Side-chain changes in a minibinder against a Kushneria cAMP-binding domain

The target was the cAMP-binding domain of CRP, or of a regulatory subunit of cAMP-dependent protein kinases, from Kushneria.

Target sequence: MSHQSCMVRHFQYFTDLSESEIELLSTLEKSPEQLGSGEVLWREGERAREMAVLSHGWAYNSYMLEDGSRMILDIFMPGDVIGLREYASEKHQTTVEAITECTFCRFPHSHLEDVFEKSGRLTHTFFSISAIQQSMLVERMVNLGRRTAQGKLAHFLCEMRSRLSKTNDGSLEVFRLPLSQQMLADVMGLTPVHVSRVFSSLRDQSLVYRERHQISIPDIEKLKGFADFREDYLRLRKKDGFS

Starting binder sequence: GELNRIVNAAKDAVDDWPAGLHGQDSNPEERVAFFKYMAERIEQFAAADKEGKYKGPLEAFAKALRRLIESDGKDKEAARELNEAYQEYQRRRQ

In silico complex, binder last:
Amino acid sequence: MSHQSCMVRHFQYFTDLSESEIELLSTLEKSPEQLGSGEVLWREGERAREMAVLSHGWAYNSYMLEDGSRMILDIFMPGDVIGLREYASEKHQTTVEAITECTFCRFPHSHLEDVFEKSGRLTHTFFSISAIQQSMLVERMVNLGRRTAQGKLAHFLCEMRSRLSKTNDGSLEVFRLPLSQQMLADVMGLTPVHVSRVFSSLRDQSLVYRERHQISIPDIEKLKGFADFREDYLRLRKKDGFS
Amino acid sequence: GELNRIVNAAKDAVDDWPAGLHGQDSNPEERVAFFKYMAERIEQFAAADKEGKYKGPLEAFAKALRRLIESDGKDKEAARELNEAYQEYQRRRQ
């Protein structure tokens, strides 16, 4: 069977691709690379010459402070583009690490320049992806700065569910979130004990049930109301954009 | 859809129950609440199944799940019956 490009497979959800655009992405993309859980795609401080598409598995990026504490900035799911924020930077600003077994497809920055010159449609697609990633960071800043611990977790779970539901048919009342207690703490700026107490509080309110990596949200609209969550920042503009 | 996601989530969580394979602690209150909710949902789907295509295996699954809750995952007969009900449910989905 012929191998389909990681980018082609995932970008077809955002825009119709011409045959020349499909060939362009497929030709410029490197062969898939597998990493095991805990293995590193790239480290902070390494020269930033590539981006990547996550084809399978879960990954994250993180920033390590001088005191050894860690902040997790982005959680990556299959279809996500990694490293766009660093396109104009000389060095990677965060470390990217696999949470589960992963398949990554690297795409050199020099090949992105070819894409930008040859396809305005693909350029708009990359820009839109970057804009959504920026909007997620804005929401993260609000979450960290203004929400209570219960609000932080509830909002994060709503965001994760919303992102997962884009690639699933039907309701998503239950989903897998393969993040450890420590990782959840590092996302929200809490301790693992505090995360555990927040989960207990949300369970006591019948808002969220958790067993290990399984999350159940009985009433998504109730949880969205609790978290003051609105999905608009996660969605591409349909009417006036690339349609 | 939704039924299949719930059944699969419950099955996966049961499979992880005895070993704690992920190294992350799970407390008894979280586990009981999660599995009770899953059992309730599966029972609701079984009751709503007017054609009866899945009713038998869903009822058997939920019954076995409640026995696992009562035994803190130690009732090996219930675990076997849950797996059998799961396999029959999946066969009927084909």
């Amino acid at each position: 069977m012929s191998h389909q490009s990681c980018m082609v497979r995932h970008f077809q959800y955002f825009t119709d691709l011409s045959e020349s655009e499909i060939e362009l992405l497929s030709t410029l993309e490197k062969s898939p690379e597998q990493l095991g859980s805990g293995e590193v795609l790239w480290r902070e401080g390494e020269r930033a010459r590539e981006m990547a598409v996550l084809s399978h598995g879960w990954a994250y990026n993180s920033y390590m402070l001088e005191d050894g504490s860690r902040m997790i900035l982005d959680i990556f799911m299959p279809g996500d583009v990694i490293g766009l924020r660093e396109y104009a930077s000389e060095k990677h600003q965060t470390t990217v690490e696999a949470i589960t077994e992963c398949t990554f497809c690297r795409f050199p920055h020099s090949h992105l320049e070819d894409v930008f010159e040859k396809s305005g449609r693909l350029t708009h697609t990359f820009f839109s992806i970057s804009a959504i990633q920026q909007s997620m960071l804005v929401e993260r800043m609000v979450n960290l700065g203004r929400r209570t611990a219960q609000g932080k977790l509830a909002h994060f779970l709503c965001e994760m569910r919303s992102r997962l539901s884009k690639t699933n048919d039907g309701s998503l009342e239950v989903f897998r979130l393969p993040l450890s207690q420590q990782m959840l703490a590092d996302v929200m700026g809490l301790t693992p004990v505090h995360v555990s107490r927040v989960f207990s509080s949300l369970r006591d309110q019948s808002l969220v049930y958790r067993e290990r990596h399984q999350i159940s949200i009985p009433d998504i609209e109730k949880l969205k109301g609790f978290a003051d969550f609105r999905e608009d920042y996660l969605r591409l503009r349909k009417k006036d954009g690339f349609s | 859809g939704e039924l299949n996601r719930i059944v699969n989530a419950a099955k996966d969580a049961v499979d992880d129950w005895p070993a704690g394979l992920h190294g992350q602690d799970s407390n008894p209150e979280e586990r009981v609440a999660f599995f009770k909710y899953m059992a309730e949902r599966i029972e609701q789907f079984a009751a709503a199944d007017k054609e009866g295509k899945y009713k038998g295996p869903l009822e058997a699954f939920a019954k076995a799940l409640r026995r696992l809750i009562e035994s803190d995952g130690k009732d090996k007969e219930a675990a076997r019956e849950l797996n059998e009900a799961y396999q029959e449910y999946q066969r009927r989905r084909q």

All structures and all shifts in binding were predicted by computation, not measured.

In the first trial, the E2R+Y37M+R41H variant lost much predicted affinity relative to its parent, the best design so far and here the starting binder. Arg2 formed a salt bridge with target Glu173 but gave up Glu2's hydrogen bonds. Binder Tyr37 had hydrogen-bonded to that glutamate and rested against target Tyr209, Ser216 and Pro218, whereas Met37 reached only Tyr209. His41 lacked Arg41's salt bridge to Glu173. The new charge pair apparently could not offset these combined losses.

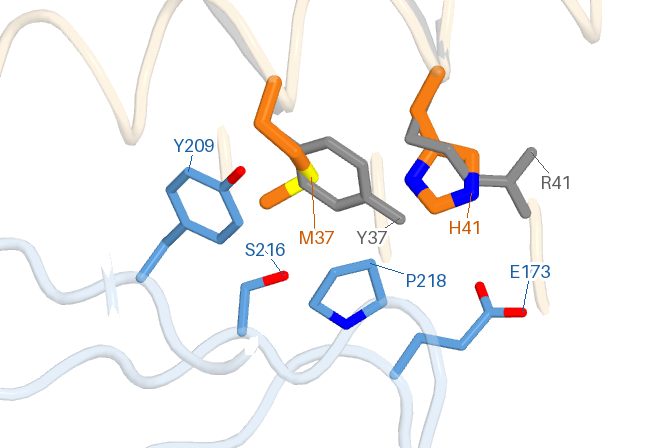
Y37M and R41H near target Glu173, Tyr209, Ser216 and Pro218, with old side chains gray, new ones orange and target residues blue. The close-ups each come from a single predicted structure, whose polar contacts are dashed; the text counts only contacts that most of the models share.

Variant E2S+G20D+A33L behaved in the model as a severely compromised binder. The short Ser2 only grazed target Ser171 and Glu173, and nearby binder Arg5 lost its hydrogen bond to the Ser171 backbone. Asp20 found no lasting partner, while Leu33 lay against target Arg203 and Tyr209, as alanine had. Binder Arg31 gained a salt bridge to target Glu211. Loosening of the binder's first helix was a plausible cause, though crowding by leucine could not be excluded.

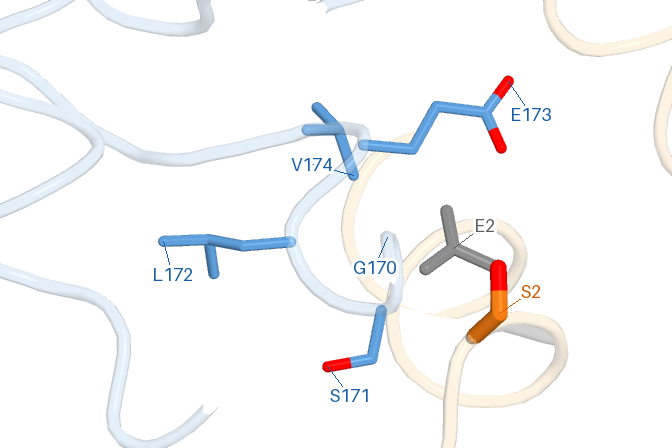
E2S beside the target loop from Gly170 to Val174.

In this model, A13E+G20E+S26Y appeared to leave binding no better or worse. Glu13 formed salt bridges with target Arg176 and Arg212, but also approached the like charge of target Glu211. Tyr26 exchanged serine's hydrogen bond to Glu211 for packing against Arg212, and Glu20 made no stable contact. Gains and costs may have cancelled, and the parent was retained.

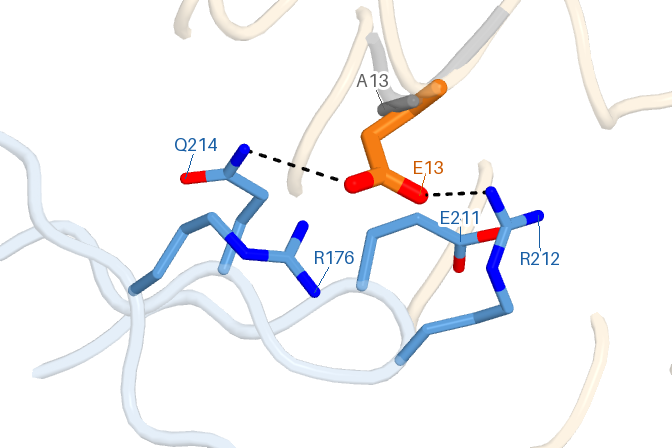
A13E among target Arg176, Glu211, Arg212 and Gln214.

Carrying A33K, the binder was predicted to bind worse than the parent. This position on the second helix still touched target Arg203 and Tyr209, and binder Glu30 gained packing against Arg203, so no lost contact explained the decline. A long, positively charged lysine was probably a poor neighbor for the target's arginine.

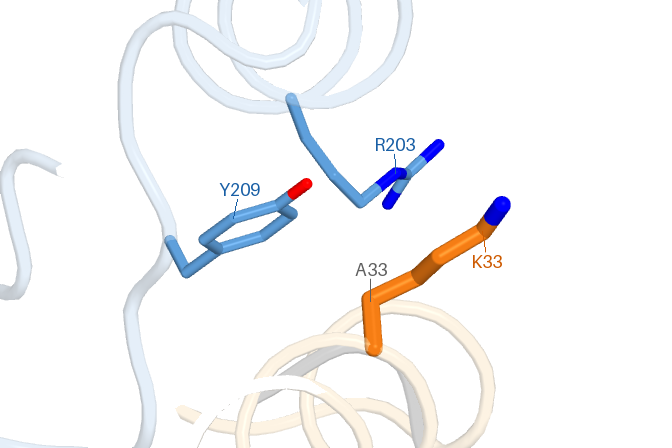
A33K next to target Arg203 and Tyr209.

The computed outcome for R5K+I6D+D16E was strongly negative for binding. Arg5 had hydrogen-bonded to target Asn168 and the Ser171 backbone, a span suited to its branched guanidinium group, but Lys5 merely brushed target Leu172. Asp6 put a negative charge near target Glu173, and binder Glu2 and Tyr37 also lost contacts with that loop. Disruption there seemed to outweigh Glu16's new salt bridges to target Arg176 and Arg212.

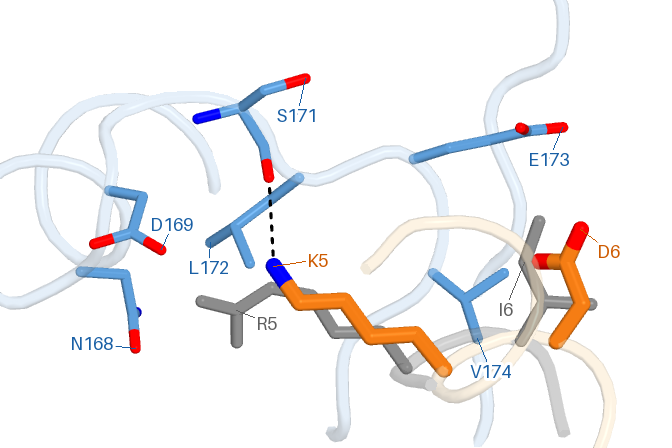
R5K and I6D beside target Asn168, Ser171, Leu172 and Glu173.

The Q24L variant kept about the same predicted affinity. Gln24, in a binder loop, had scarcely met the target, whereas Leu24 nestled against target Gln181, Pro192, Val193 and Ser196 and made hydrogen bonds through its backbone. Binder Asp25 engaged target Arg212, while binder Glu30 traded its salt bridge with target Arg210 for a hydrogen bond to target Ser200. The broader contact brought no clear benefit, and the change was not kept.

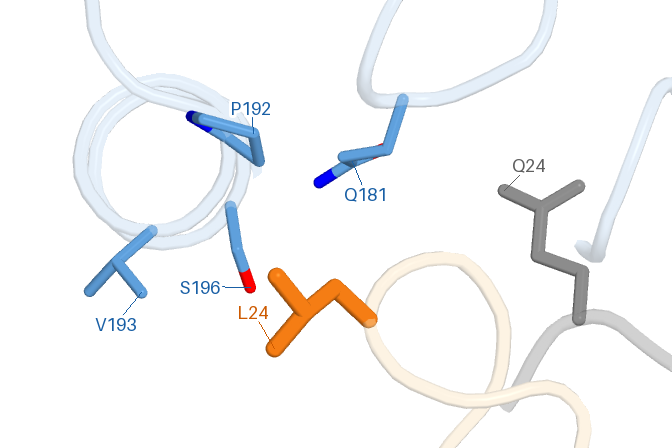
Q24L near target Gln181, Pro192, Val193 and Ser196, with the old binder laid onto the new pose.

Variant Q24T was modelled as a binder equivalent to the parent. Threonine made no persistent contact, where glutamine had only skimmed target Gln181 and Arg212. Together with the leucine result, this suggested that the side chain at position 24 mattered little.

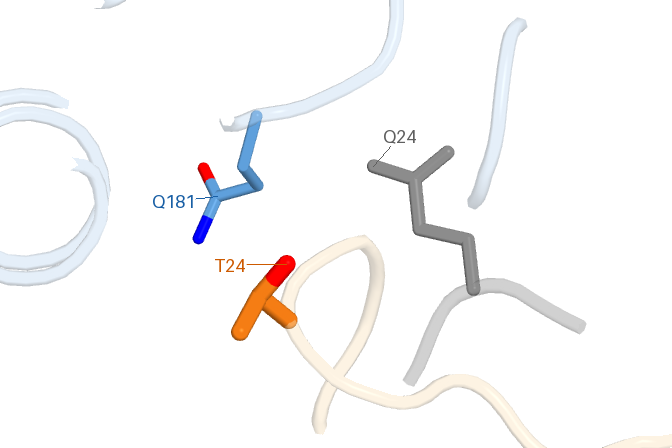
Q24T near target Gln181, with the old binder superimposed on the new pose.

M38L appeared to leave predicted binding unchanged. Methionine's faint contact with target Ser216 gave way to a similarly faint one between leucine and target Val174, and the backbone of binder Ala9 gained a hydrogen bond to target Gln214. Either hydrophobic residue seemed adequate at this marginal position, and Met38 stayed.

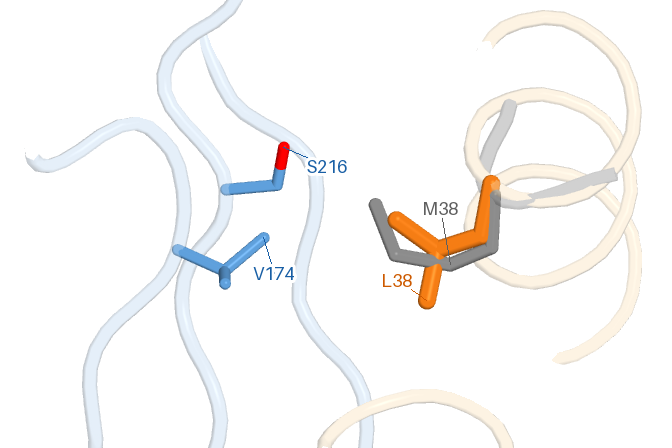
M38L with target Val174 and Ser216.

With S26H+Y37N+R41K, the binder was expected to bind far worse than the parent. His26 lacked serine's hydrogen bond to target Glu211. Asn37 touched target Tyr209 and hydrogen-bonded to target Ser216, but no longer reached Glu173 or Pro218. Lys41 lay against target Glu173 without forming a salt bridge, so preserving charge did not preserve the interaction. Replacing Tyr37 and Arg41 had again accompanied a large predicted loss, although neither trial separated their contributions.

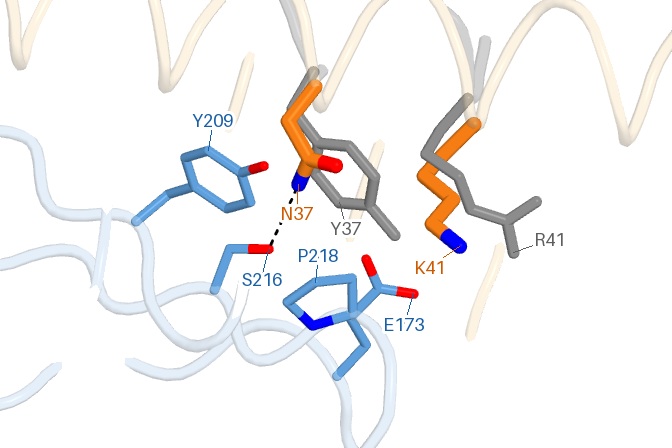
Y37N and R41K near target Glu173, Tyr209, Ser216 and Pro218.

For E30D, the computed comparison with the parent was positive for binding. Glu30 had formed a salt bridge with target Arg210, on a strand. Aspartate, shorter by a methylene group, instead paired with Arg203 and hydrogen-bonded to Ser200, both on a target helix. The shorter side chain may have placed the same charge more favorably, with less flexibility to lose on binding. This variant became the parent.

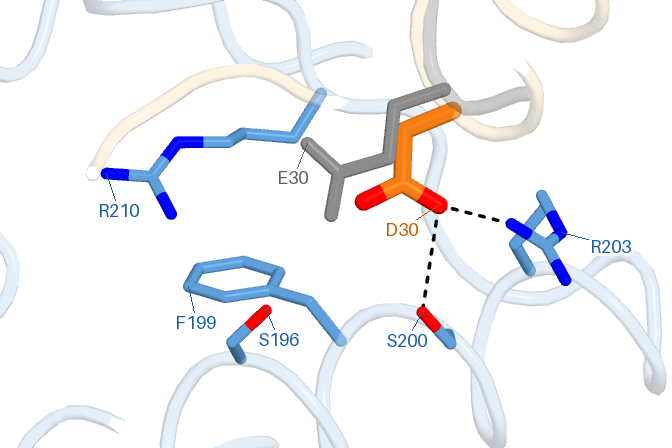
E30D among target Ser196, Phe199, Ser200, Arg203 and Arg210.

The F34A variant of the new parent suffered a large loss of predicted affinity. The phenylalanine ring had covered target strand residues Tyr209, Arg210, Glu211, Gln214 and Ser216, of which alanine reached only Glu211. Binder Ser26 also lost its hydrogen bond to Glu211, and new contacts from binder Ala9, Asp30 and Phe35 did not compensate. Because this change was made alone, it pointed directly to Phe34 as an anchor, probably through the surface its ring buried.

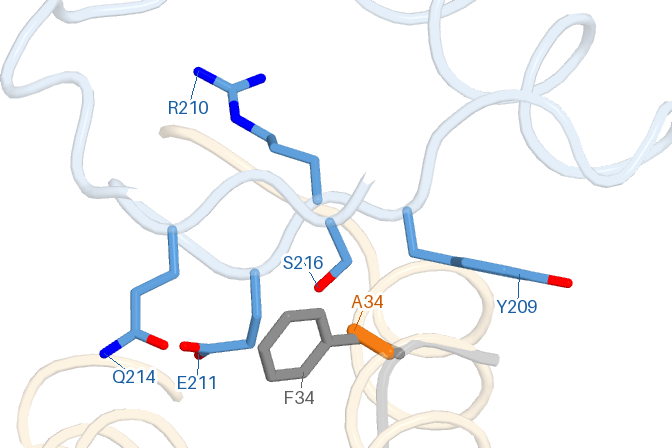
F34A against target Tyr209, Arg210, Glu211, Gln214 and Ser216.

Variant Q87E behaved much like the parent in the predictions. Position 87, on the binder's fourth helix, had no regular contact with the target as either residue. Elsewhere, binder Asp16 gained packing against target Arg212 and binder Gln24 lost a backbone hydrogen bond to target Gln181, with no evident net effect. The change was set aside.

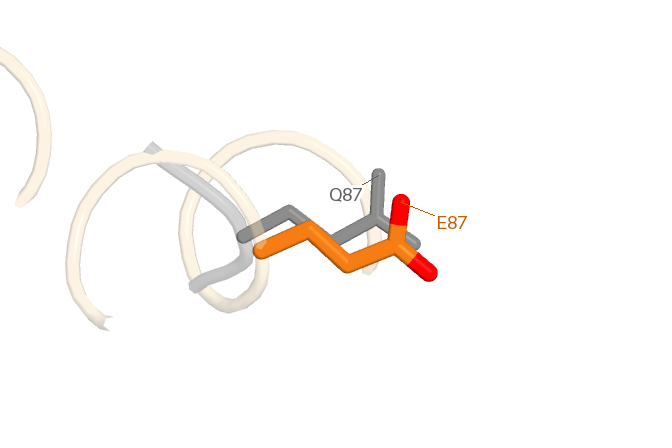
Q87E, with no target residue close enough to be drawn.

In this model, P18L+L21K+H22S appeared to make the binder better at binding the target. Leu21 had only grazed target Arg212, but Lys21 hydrogen-bonded to it through the binder backbone. Ser22 hydrogen-bonded to target Glu211, where histidine had lacked a partner, and binder Asp16 and Phe35 gained packing against Arg212 and Glu211, respectively. Position 18 stayed out of steady contact, although removing proline may have let the adjoining loop settle differently. No single change could be credited, and all were carried into the new parent.

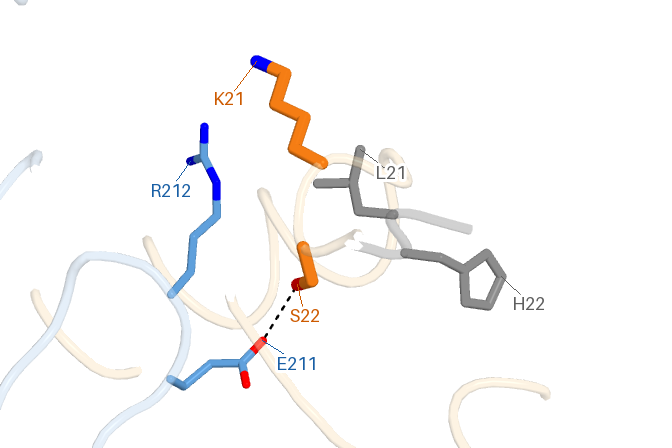
H22S and L21K near target Glu211 and Arg212, with the old binder laid onto the new pose.

Carrying R5H+D30S+R41D, the binder was predicted to bind far worse than the parent. It could not be placed reliably on the target, so only the old contacts offered clues. Arg5 had held the backbone of target Ser171, Asp30 had engaged target Ser200 and Arg203, and Arg41 had paired with target Glu173. The changes presumably weakened all these attachments at once, and Asp41 may also have repelled Glu173.

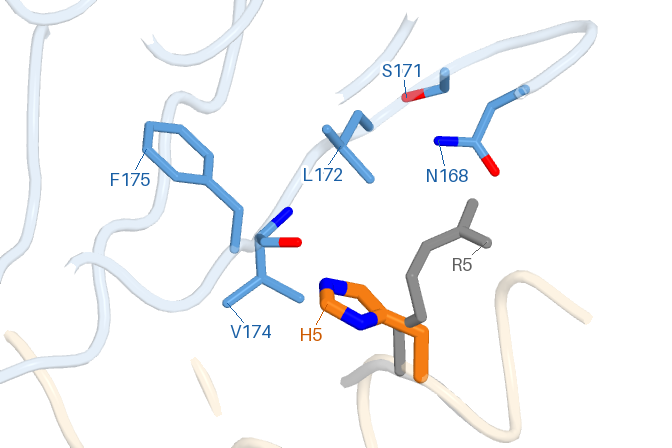
R5H near target Asn168, Ser171 and Leu172, with the variant laid onto the parent's pose.

The computed effect of D72N on binding was flat. Neither aspartate nor asparagine in this binder loop made sustained contact with the target, which probably explained why removing the charge mattered so little. The parent was retained.

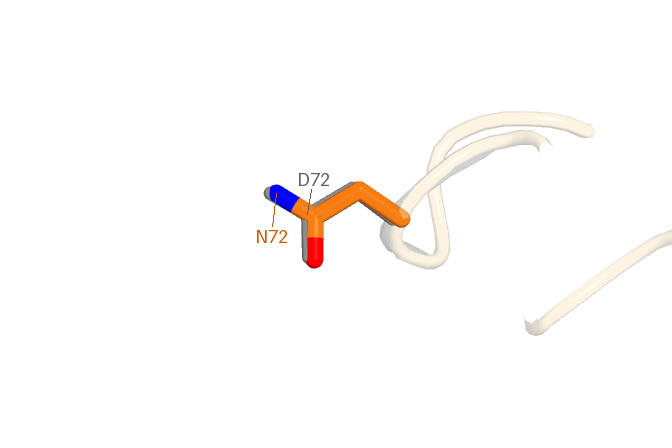
D72N, with no target residue near enough to show.

The A33V variant kept its predicted affinity and did not replace the parent. Valine rested against target Arg203 and Tyr209, just as alanine had. The site thus seemed to accept a little more nonpolar bulk, suggesting that lysine had been penalized earlier for its charge or length.

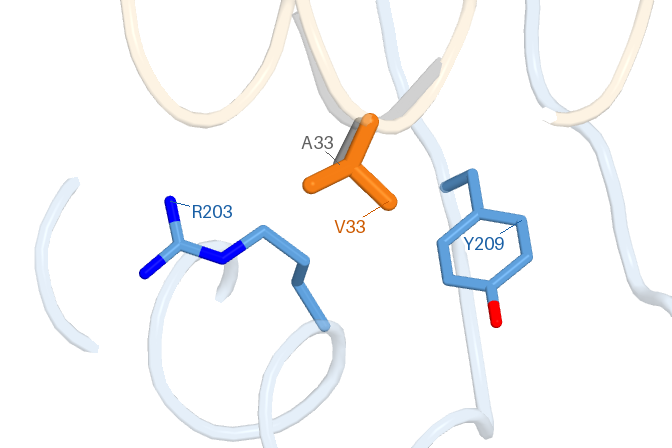
A33V next to target Arg203 and Tyr209.

The best design overall carried P18L+L21K+H22S+E30D. It was predicted to bind far better than the starting binder, with a confidently modelled interface.

Final binder sequence: GELNRIVNAAKDAVDDWLAGKSGQDSNPEDRVAFFKYMAERIEQFAAADKEGKYKGPLEAFAKALRRLIESDGKDKEAARELNEAYQEYQRRRQ

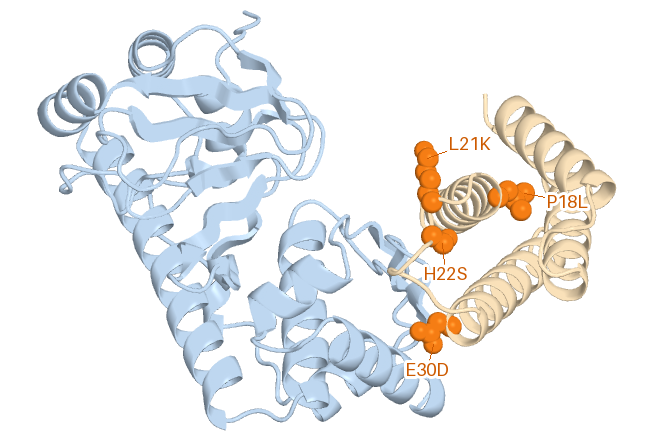
The final complex, with the target pale blue, the binder pale orange and side chains that differ from the start as orange spheres.

Against this target, the predictions favored an interface built on the binder's second helix. Position 34 called for a large side chain such as phenylalanine across the target strands, and position 30 did better with aspartate, reaching target Ser200 and Arg203, than with glutamate. Position 33 suited a small nonpolar residue, alanine or valine. Tyr37 and Arg41 appeared to secure target Glu173, with the tyrosine also covering Tyr209, while Glu2 and Arg5 on the first helix held the same target loop. Support for these last positions came only from combined changes.

The predictions also favored a binder loop that hydrogen-bonded to target Glu211 and Arg212, as obtained with Leu18, Lys21 and Ser22 together. They disfavored removing the ring at position 34 or placing lysine at position 33 and, less certainly, shortening the polar side chains that gripped the target loop or adding negative charge near target Glu173. The changes tried at binder positions 24, 38, 72 and 87 offered little, and extra contacts alone did not ensure better predicted binding.